Our target is an anti-anti-sigma factor from Intrasporangiaceae, possibly a single domain of it.

Target sequence: MHDFSVGLSTDRGVAHVRLAGELDLAASDLFEPVVGQVLWLGVPRVWVELDRLWFCDVAGVRQLVDAYQRWREHGLAVGLRGARSPVRQVFTLTGHGHLLGVPSTDL

Starting nanobody, numbered sequentially along the chain: QVQLVESGGRLVQTGGSLRLSCAASGDISRIILTGWFRQAPGKEREFVAAIRRRDDETYYADSVAGRFTISRDNAKNTVALQMNSLKPEDTAIYYCAALGFDASRRFYDYWGQGTQVTVSS

Structure prediction before any mutation:
């Protein structure tokens, strides 16, 4: 009944985490393991691709913020990109809109 | 609860090849990645390669991409690292490692004892 998928690939020191579908509380079984996998790969940079994510609620934002914080705490440069209007609005309303446009170590 | 035993480390010449093997035993049902890390004297342990249990997707450090190949054999309890075009910089203790994720949503790392690989000039 739940439509969510997550892909992980690496290329030249970058982990790409690709989200699709609906990110809500039920997605945690698929998403949370990827957080640990990224940490294991020893890459300096993570891009979270949100362009195929068409729904995100407050629980979904918390999962992404928690992942962002955990990766940052381990020294990874983390960026979230490609968010569409409905998802962007939930990030803004929850006070996390600043995470969607600016990678932390893009300079 | 998971034991990892490496084998295959030895002295080889620059340009040579070597195959490492890692046998896993115990409760392996929760393992999501198995792979290899290495540590040279005076350096921090670094990621080398990993293979994902559910779909055999592979990941490589940039320094070994194209030269090393990680695979699982038919038994599914053994992971191998084929190392080609070896360089003196590949000299290190190689550790088999596994990442687990349990029902309580905690990550666990399992480590082997290490096997020495020495690449002479």
């Amino acid at each position: 009944m739940h439509d969510f998928s997550v892909g992980l690939s690496t290329d030249r020191g970058v982990a790409h985490v690709r989200l699709a579908g609906e990110l809500d509380l039920a997605a945690s079984d698929l998403f949370e393991p990827v957080v640990g996998q990224v940490l294991w790969l020893g890459v300096p940079r993570v891009w979270v691709e949100l362009d195929r994510l068409w729904f995100c609620d407050v629980a979904g934002v918390r999962q992404l913020v928690d992942a962002y914080q955990r990766w940052r705490e381990h020294g990874l440069a983390v960026g979230l990109r490609g968010a569409r209007s409905p998802v962007r609005q939930v990030f803004t309303l929850t006070g996390h809109g600043h995470l969607l446009g600016v990678p932390s170590t893009d300079l | 609860q998971v034991q990892l035993v490496e084998s295959g480390g030895r002295l080889v010449q620059t340009g040579g090849s070597l195959r490492l093997s890692c046998a896993a035993s115990g409760d392996i049902s929760r393992i999501i990645l198995t792979g290899w890390f290495r540590q040279a004297p005076g350096k921090e342990r670094e990621f080398v390669a990993a293979i994902r249990r559910r779909d055999d997707e592979t990941y490589y450090a940039d320094s070994v991409a194209g030269r090393f190949t990680i695979s699982r054999d038919n038994a599914k309890n053994t992971v191998a690292l084929q190392m080609n075009s070896l360089k003196p910089e590949d000299t290190a203790i190689y550790y088999c490692a596994a990442l687990g994720f349990d029902a309580s949503r905690r990550f666990y790392d399992y480590w082997g004892q290490g096997t020495q690989v020495t690449v002479s000039s």

Every structure and every effect on binding here was computed, not measured.

## Trial 1: position 107

We began in the binder's CDR3, with phenylalanine 107 to aspartate, and predicted affinity increased. The phenyl ring had rested against the target's Pro33 and Gly36, whereas the aspartate formed a salt bridge with the target's Arg70. Pairing those charges was apparently worth more than the lost nonpolar contact. This design became the parent sequence, the one on which subsequent substitutions were made.

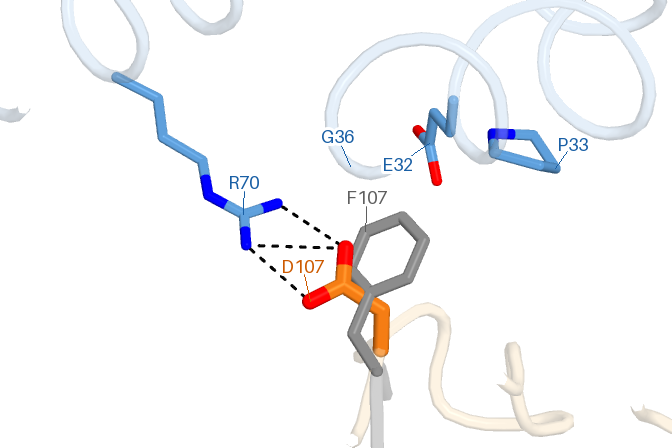
Phenylalanine 107 to aspartate, with the old side chain in gray, the new one in orange, and the target's Glu32, Pro33, Gly36 and Arg70 in blue. Here and below, any dashes link polar atoms that lie close in one sampled model; the description keeps to bonds found in a majority of the models.

## Trial 2: position 99

Leucine 99 to isoleucine, also in CDR3, was predicted to bind far worse. The leucine had lain against Gln37 and Trp40 on a target helix, and the variant could not be placed reliably. Isoleucine is just as hydrophobic but branches closer to the backbone, so shape may have been the problem. We kept the leucine.

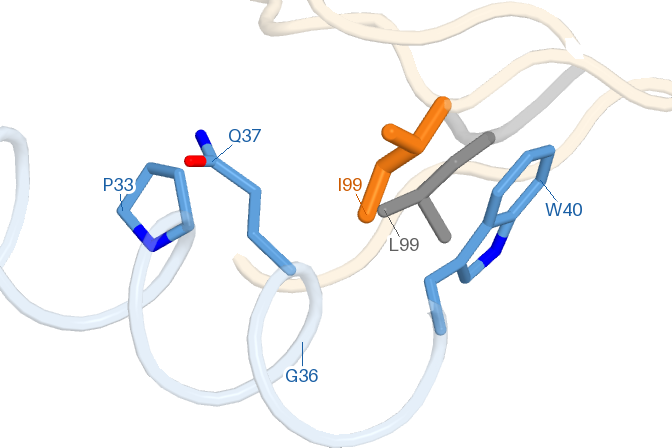
Leucine 99 to isoleucine, near the target's Pro33, Gly36, Gln37 and Trp40.

## Trial 3: positions 99 and 101

Leucine 99 to arginine, together with phenylalanine 101 to methionine, came out far behind in the prediction. No dependable binding arrangement emerged. The pair put a charge where leucine had met the target's Gln37 and Trp40, and removed the CDR3 ring that had covered its Glu32 and Pro33. Either could have been responsible.

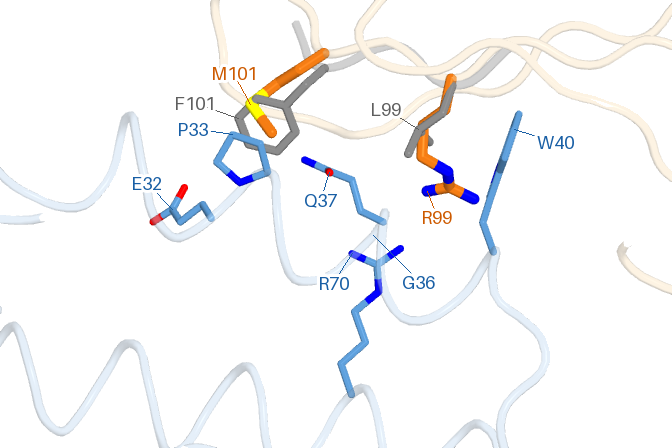
Leucine 99 to arginine and phenylalanine 101 to methionine, overlaid on the parent's pose near the target's Glu32, Pro33, Gln37 and Trp40.

## Trial 4: position 50

In CDR2, alanine 50 to threonine sharply decreased predicted affinity. The alanine's methyl group had touched the target's Trp40, and with threonine the binder's position became uncertain. Perhaps a branched, partly polar side chain had no room beside that indole ring.

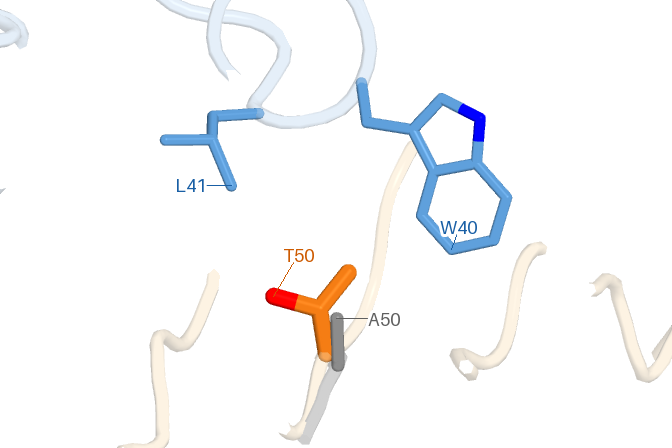
Alanine 50 to threonine, overlaid on the parent's pose beside the target's Trp40 and Leu41.

## Trial 5: positions 32 and 33

Turning to CDR1, we changed isoleucine 32 to leucine and leucine 33 to tryptophan, and the design was predicted to bind much worse. Both original residues had contacted the target's Gln37, with Leu33 also reaching Trp40. The variant had no trustworthy placement. Tryptophan may have crowded the site, although its effect could not be separated from the change next door.

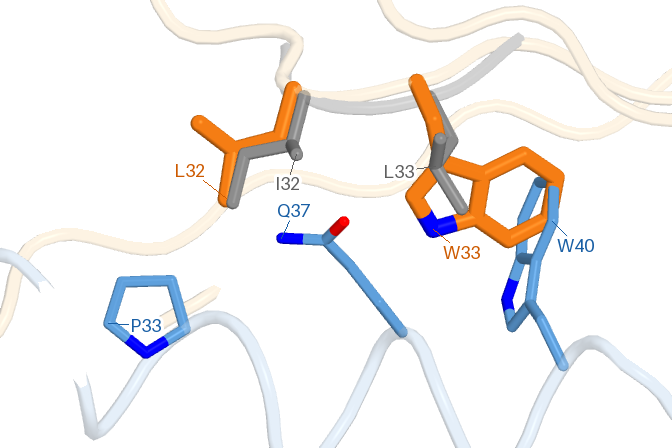
Isoleucine 32 to leucine and leucine 33 to tryptophan, overlaid on the parent's pose near the target's Pro33, Gln37 and Trp40.

## Trial 6: positions 52 and 98

Arginine 52 to tyrosine in CDR2, with alanine 98 to phenylalanine in CDR3, also fell far behind in the prediction. The binder's Arg52 had hydrogen-bonded to the target's Gln37, while its Ala98 only grazed Trp40. With the new complex poorly defined, we could not tell whether losing that bond or accommodating the new rings mattered more.

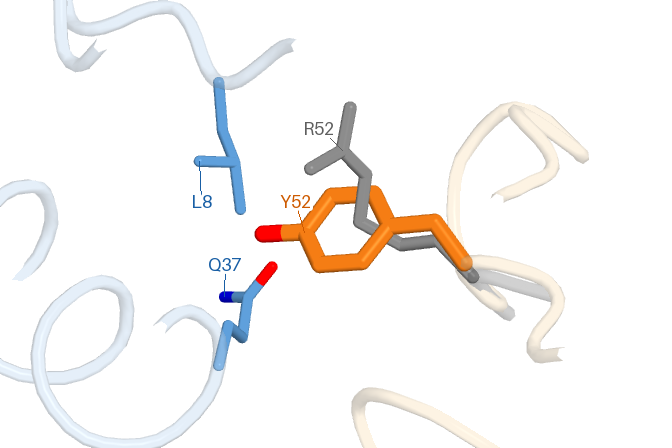
Arginine 52 to tyrosine, overlaid on the parent's pose near the target's Leu8 and Gln37.

## Trial 7: positions 32 and 107

With isoleucine 32 to glycine and aspartate 107 to threonine, predicted affinity decreased steeply. Glycine retained only a trace of the contact with the target's Gln37. Neutral threonine gave up the Arg70 salt bridge and merely brushed the target's Gly36. Two hydrogen bonds also vanished, from the binder's Tyr59 to the target's Leu8 backbone and from its Arg105 to the target's Ser28. The losses were widespread, and neither substitution could be singled out.

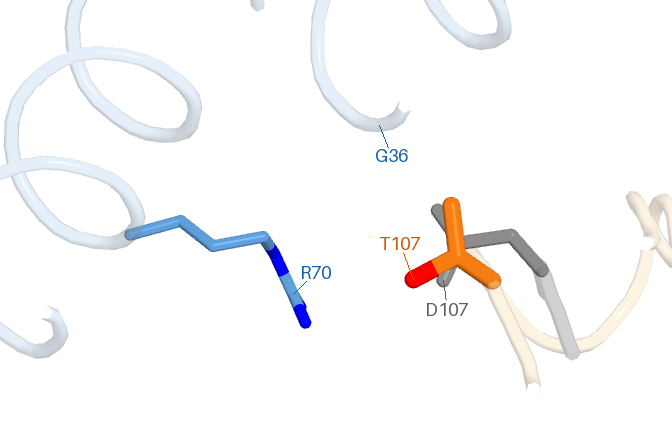
Aspartate 107 to threonine, with the target's Gly36 and Arg70.

## Trial 8: positions 99 and 101

Leucine 99 to phenylalanine, combined with phenylalanine 101 to tyrosine, came out ahead in the prediction. The larger side chain at 99 covered the target's Gly36 as well as Gln37 and Trp40; glycine leaves an open patch on a helix where a flat ring can lie. Tyr101 preserved the contacts with the target's Glu32 and Pro33 and added a hydrogen bond to Glu32. Farther away, the binder's Asp62 gained a hydrogen bond to the backbone of the target's Arg12. The credit belonged to the pair, and both entered the parent sequence.

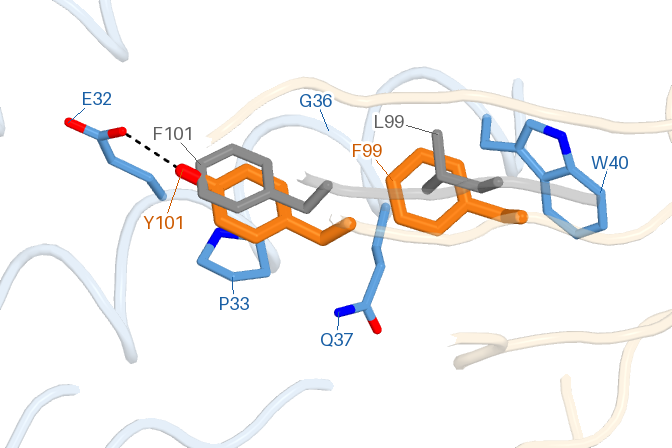
Leucine 99 to phenylalanine and phenylalanine 101 to tyrosine, along the target's Glu32, Pro33, Gly36, Gln37 and Trp40.

## Trial 9: positions 35 and 59

Glycine 35 to histidine in CDR1, plus tyrosine 59 to glutamate in CDR2, was predicted to bind far worse. Look at how much Tyr59 had been doing: it lay across the target's Leu8, Ser9 and Thr10 strand, touched Leu41, and hydrogen-bonded to the Leu8 backbone. Glutamate would be a poor replacement for that broad ring. Histidine also added bulk where Gly35 had just skimmed the target's Trp40. The variant found no convincing fit, and either change might explain it.

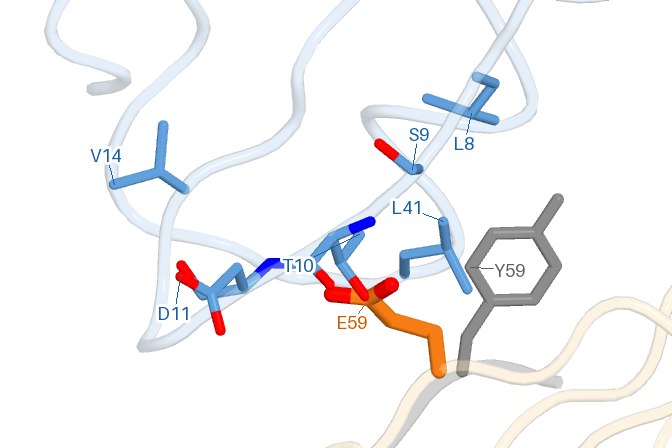
Tyrosine 59 to glutamate, overlaid on the parent's pose near the target's Leu8, Ser9, Thr10 and Leu41.

## Trial 10: positions 98 and 105

Predicted affinity decreased greatly with alanine 98 to glycine and arginine 105 to tyrosine, both in CDR3. Arg105 had formed salt bridges with the target's Asp29 and Glu32 and a hydrogen bond with Ser28. Tyrosine could not supply that charge, while glycine, replacing an alanine in marginal contact with the target's Trp40, may have loosened the loop. The variant's placement was too uncertain to tell us more.

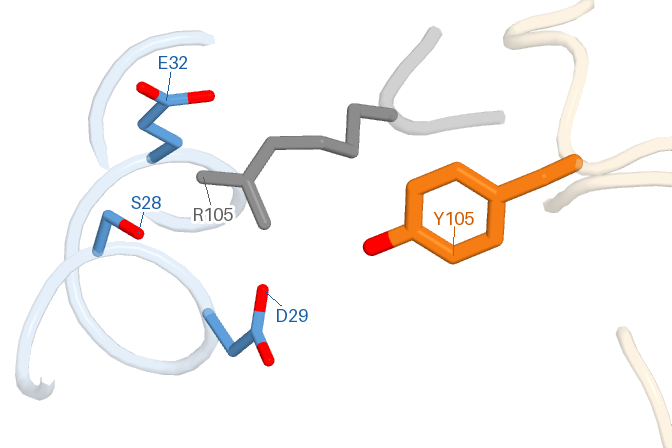
Arginine 105 to tyrosine, overlaid on the parent's pose near the target's Ser28, Asp29 and Glu32.

## Trial 11: position 33

Leucine 33 to aspartate, on its own, left the design far behind in the prediction. The CDR1 leucine had nestled against the target's Gln37 and Trp40, and the variant had no reliable binding mode. Aspartate would likely shed water there without finding a compensating charge.

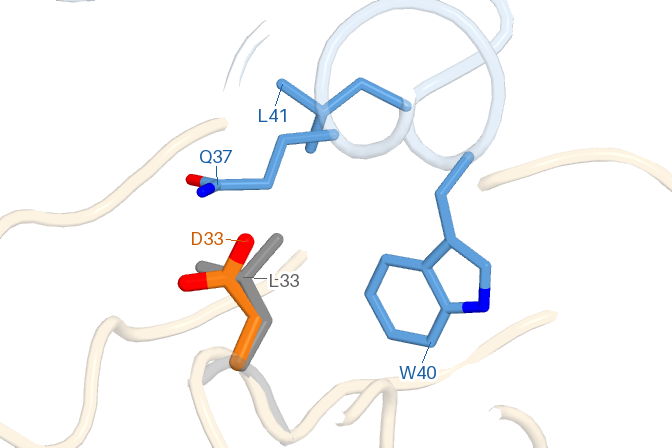
Leucine 33 to aspartate, overlaid on the parent's pose beside the target's Gln37, Trp40 and Leu41.

## Trial 12: positions 59 and 105

We then paired tyrosine 59 to valine with arginine 105 to asparagine, and the binder was predicted to bind much worse. Valine lacked the reach and hydroxyl that tyrosine brought to the target's Leu8 strand, and asparagine lacked the charge for its Asp29 and Glu32. No clear complex emerged. With two separate contact sites altered, the blame could not be divided.

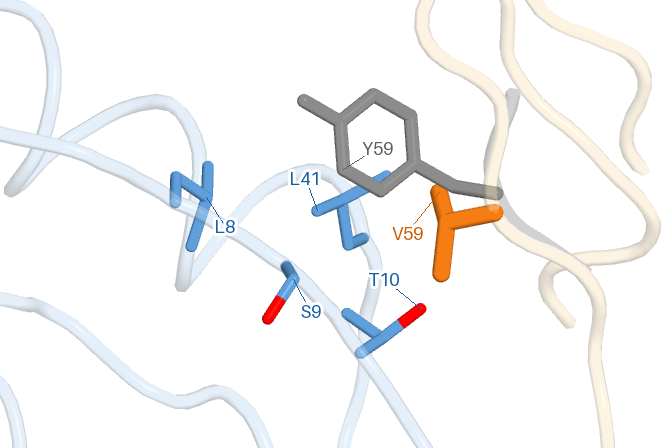
Tyrosine 59 to valine, overlaid on the parent's pose near the target's Leu8, Ser9, Thr10 and Leu41.

## Trial 13: position 97

At the base of CDR3, alanine 97 to isoleucine brought a large decrease in predicted affinity. Ala97 had sat against the target's Trp40, and the variant could not be positioned with confidence. As at the binder's position 50, the tryptophan seemed to need the space that a small neighbor left it.

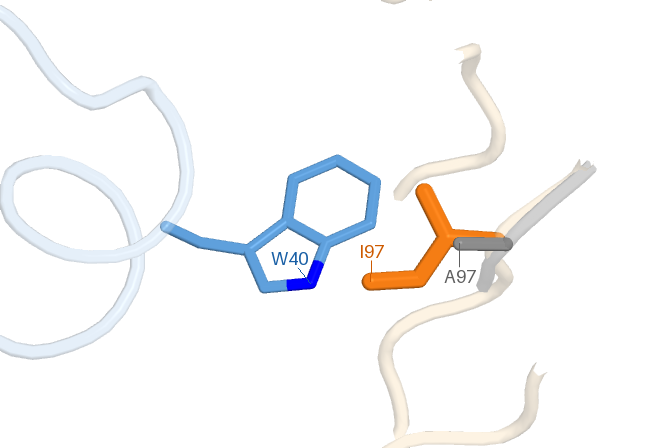
Alanine 97 to isoleucine, overlaid on the parent's pose beside the target's Trp40.

## Trial 14: positions 33 and 57

Leucine 33 to arginine, with glutamate 57 to aspartate in CDR2, came out far behind in the prediction, and its binding geometry was unresolved. Glu57 had only glanced against the target's Leu8 and Ser9, so suspicion fell more on the charge introduced beside its Gln37 and Trp40. That was unproven, but it fitted the earlier changes at 33, which suggested a preference for a medium-sized hydrophobic residue.

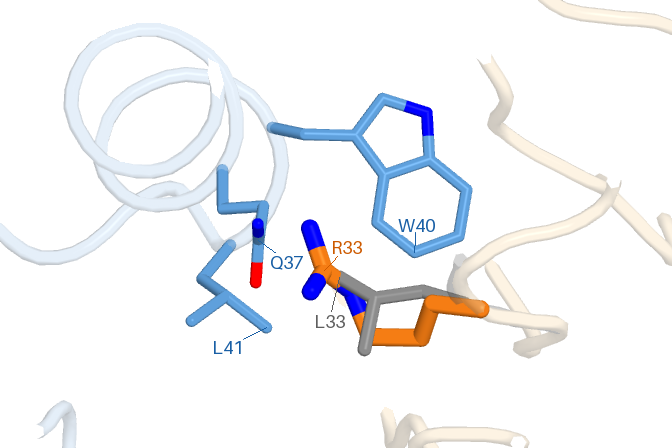
Leucine 33 to arginine, overlaid on the parent's pose beside the target's Gln37, Trp40 and Leu41.

## Trial 15: position 101

Tyrosine 101 to isoleucine was predicted to bind far worse. Isoleucine still touched the target's Pro33 but lost both the hydrogen bond and the close contact with Glu32. The binder's Ala97 also came away from the target's Trp40. Since phenylalanine had reached both Glu32 and Pro33 without a hydroxyl, the aromatic ring itself probably mattered.

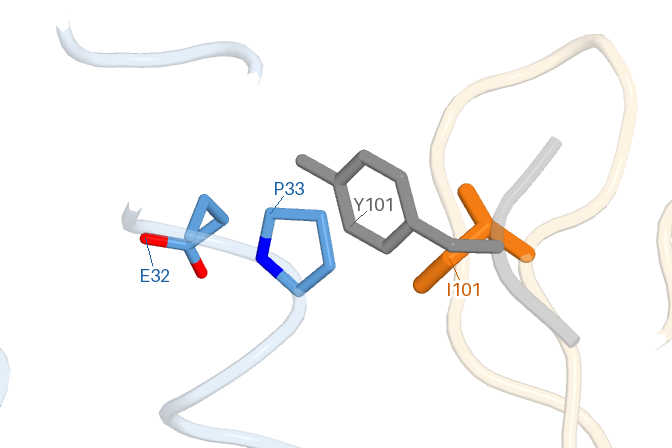
Tyrosine 101 to isoleucine, with the target's Glu32 and Pro33.

## Trial 16: position 99

Phenylalanine 99 to histidine left predicted affinity about unchanged. The smaller ring stayed against the target's Gln37 and Trp40 but no longer covered Gly36, and the binder's Arg105 lost its hydrogen bond to the target's Ser28. Apparently neither contact was essential, and a more polar ring could serve. The parent sequence kept phenylalanine.

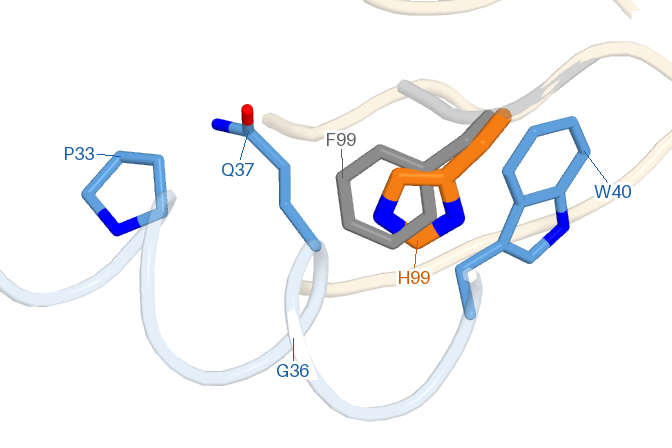
Phenylalanine 99 to histidine, near the target's Pro33, Gly36, Gln37 and Trp40.

## Trial 17: position 99

With phenylalanine 99 to arginine, predicted affinity decreased sharply. Arginine reached the target's Gly36 and Trp40 but missed Gln37, and the binder's Tyr101 lost its hydrogen bond to the target's Glu32. Leucine, phenylalanine and histidine had all contacted Gln37. A long, charged chain seemed to fit this spot poorly and to disturb the neighboring loop.

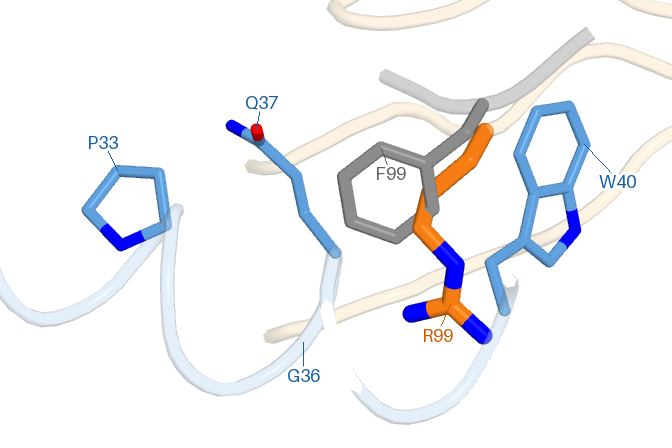
Phenylalanine 99 to arginine, near the target's Pro33, Gly36, Gln37 and Trp40.

## Trial 18: position 103

Alanine 103 to arginine, in CDR3, was predicted to bind better. The alanine had made no lasting contact, but arginine reached the target's Asp29, lying against it and forming a salt bridge. The binder's Arg106 gained a salt bridge with the target's Glu32, while its Arg105 lost the hydrogen bond to Ser28. Extra positive charge seemed to suit this acidic end of the helix, and we kept the substitution.

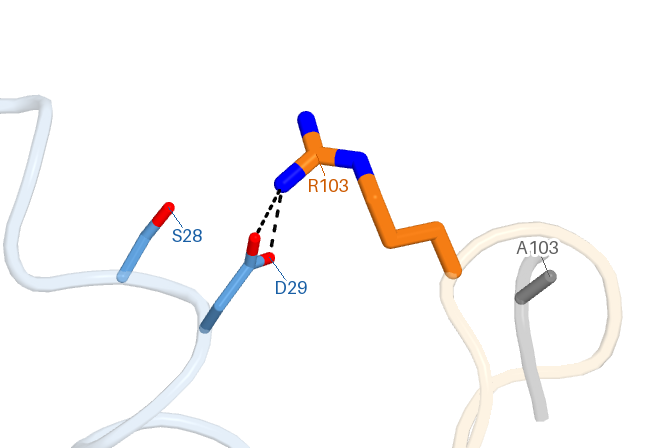
Alanine 103 to arginine, with the target's Ser28 and Asp29.

## What this target wants

That last design was the best overall. It carried Phe99, Tyr101, Arg103 and Asp107, all in CDR3, and was predicted to bind far better than the starting nanobody, with a confidently modelled interface.

Final sequence: QVQLVESGGRLVQTGGSLRLSCAASGDISRIILTGWFRQAPGKEREFVAAIRRRDDETYYADSVAGRFTISRDNAKNTVALQMNSLKPEDTAIYYCAAFGYDRSRRDYDYWGQGTQVTVSS

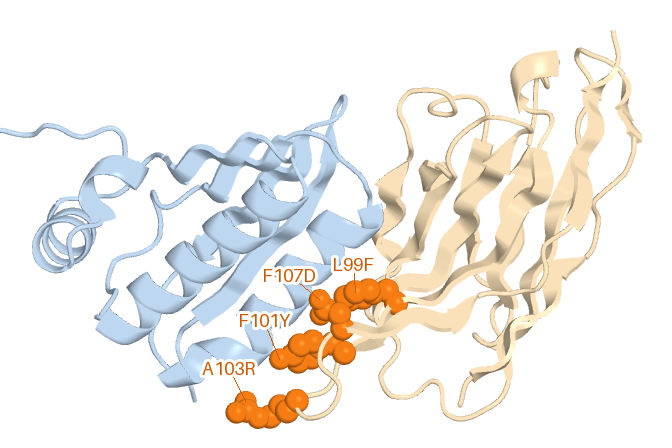
The final complex, with the target in pale blue, the binder in pale orange, and side chains that differ from the start as orange spheres.

So what do the predictions favor? First, a close fit around the target's Gln37, Trp40 and Leu41. The binder supplied hydrophobic Ile32 and Leu33, framework Phe37 and Phe47, and a hydrogen bond from Asp109 to Trp40. Keep binder positions 50 and 97 small, and use a ring such as phenylalanine or histidine at 99.

Second, they favor aromatic coverage on either side: the binder's Tyr101 over the target's Glu32 and Pro33, and its Tyr59 along the Leu8 strand, although position 59 was never changed alone.

Third, they favor complementary charges: arginines in CDR3 facing the target's Asp29 and Glu32, and aspartate at 107 facing its Arg70. Arg103 and Arg106 made the final bridges to the acidic pair, taking over a role first held by Arg105.

As for what to avoid, the predictions argue against extra bulk at binder positions 50 and 97, charge at 33, isoleucine or arginine at 99, and loss of the ring at 101.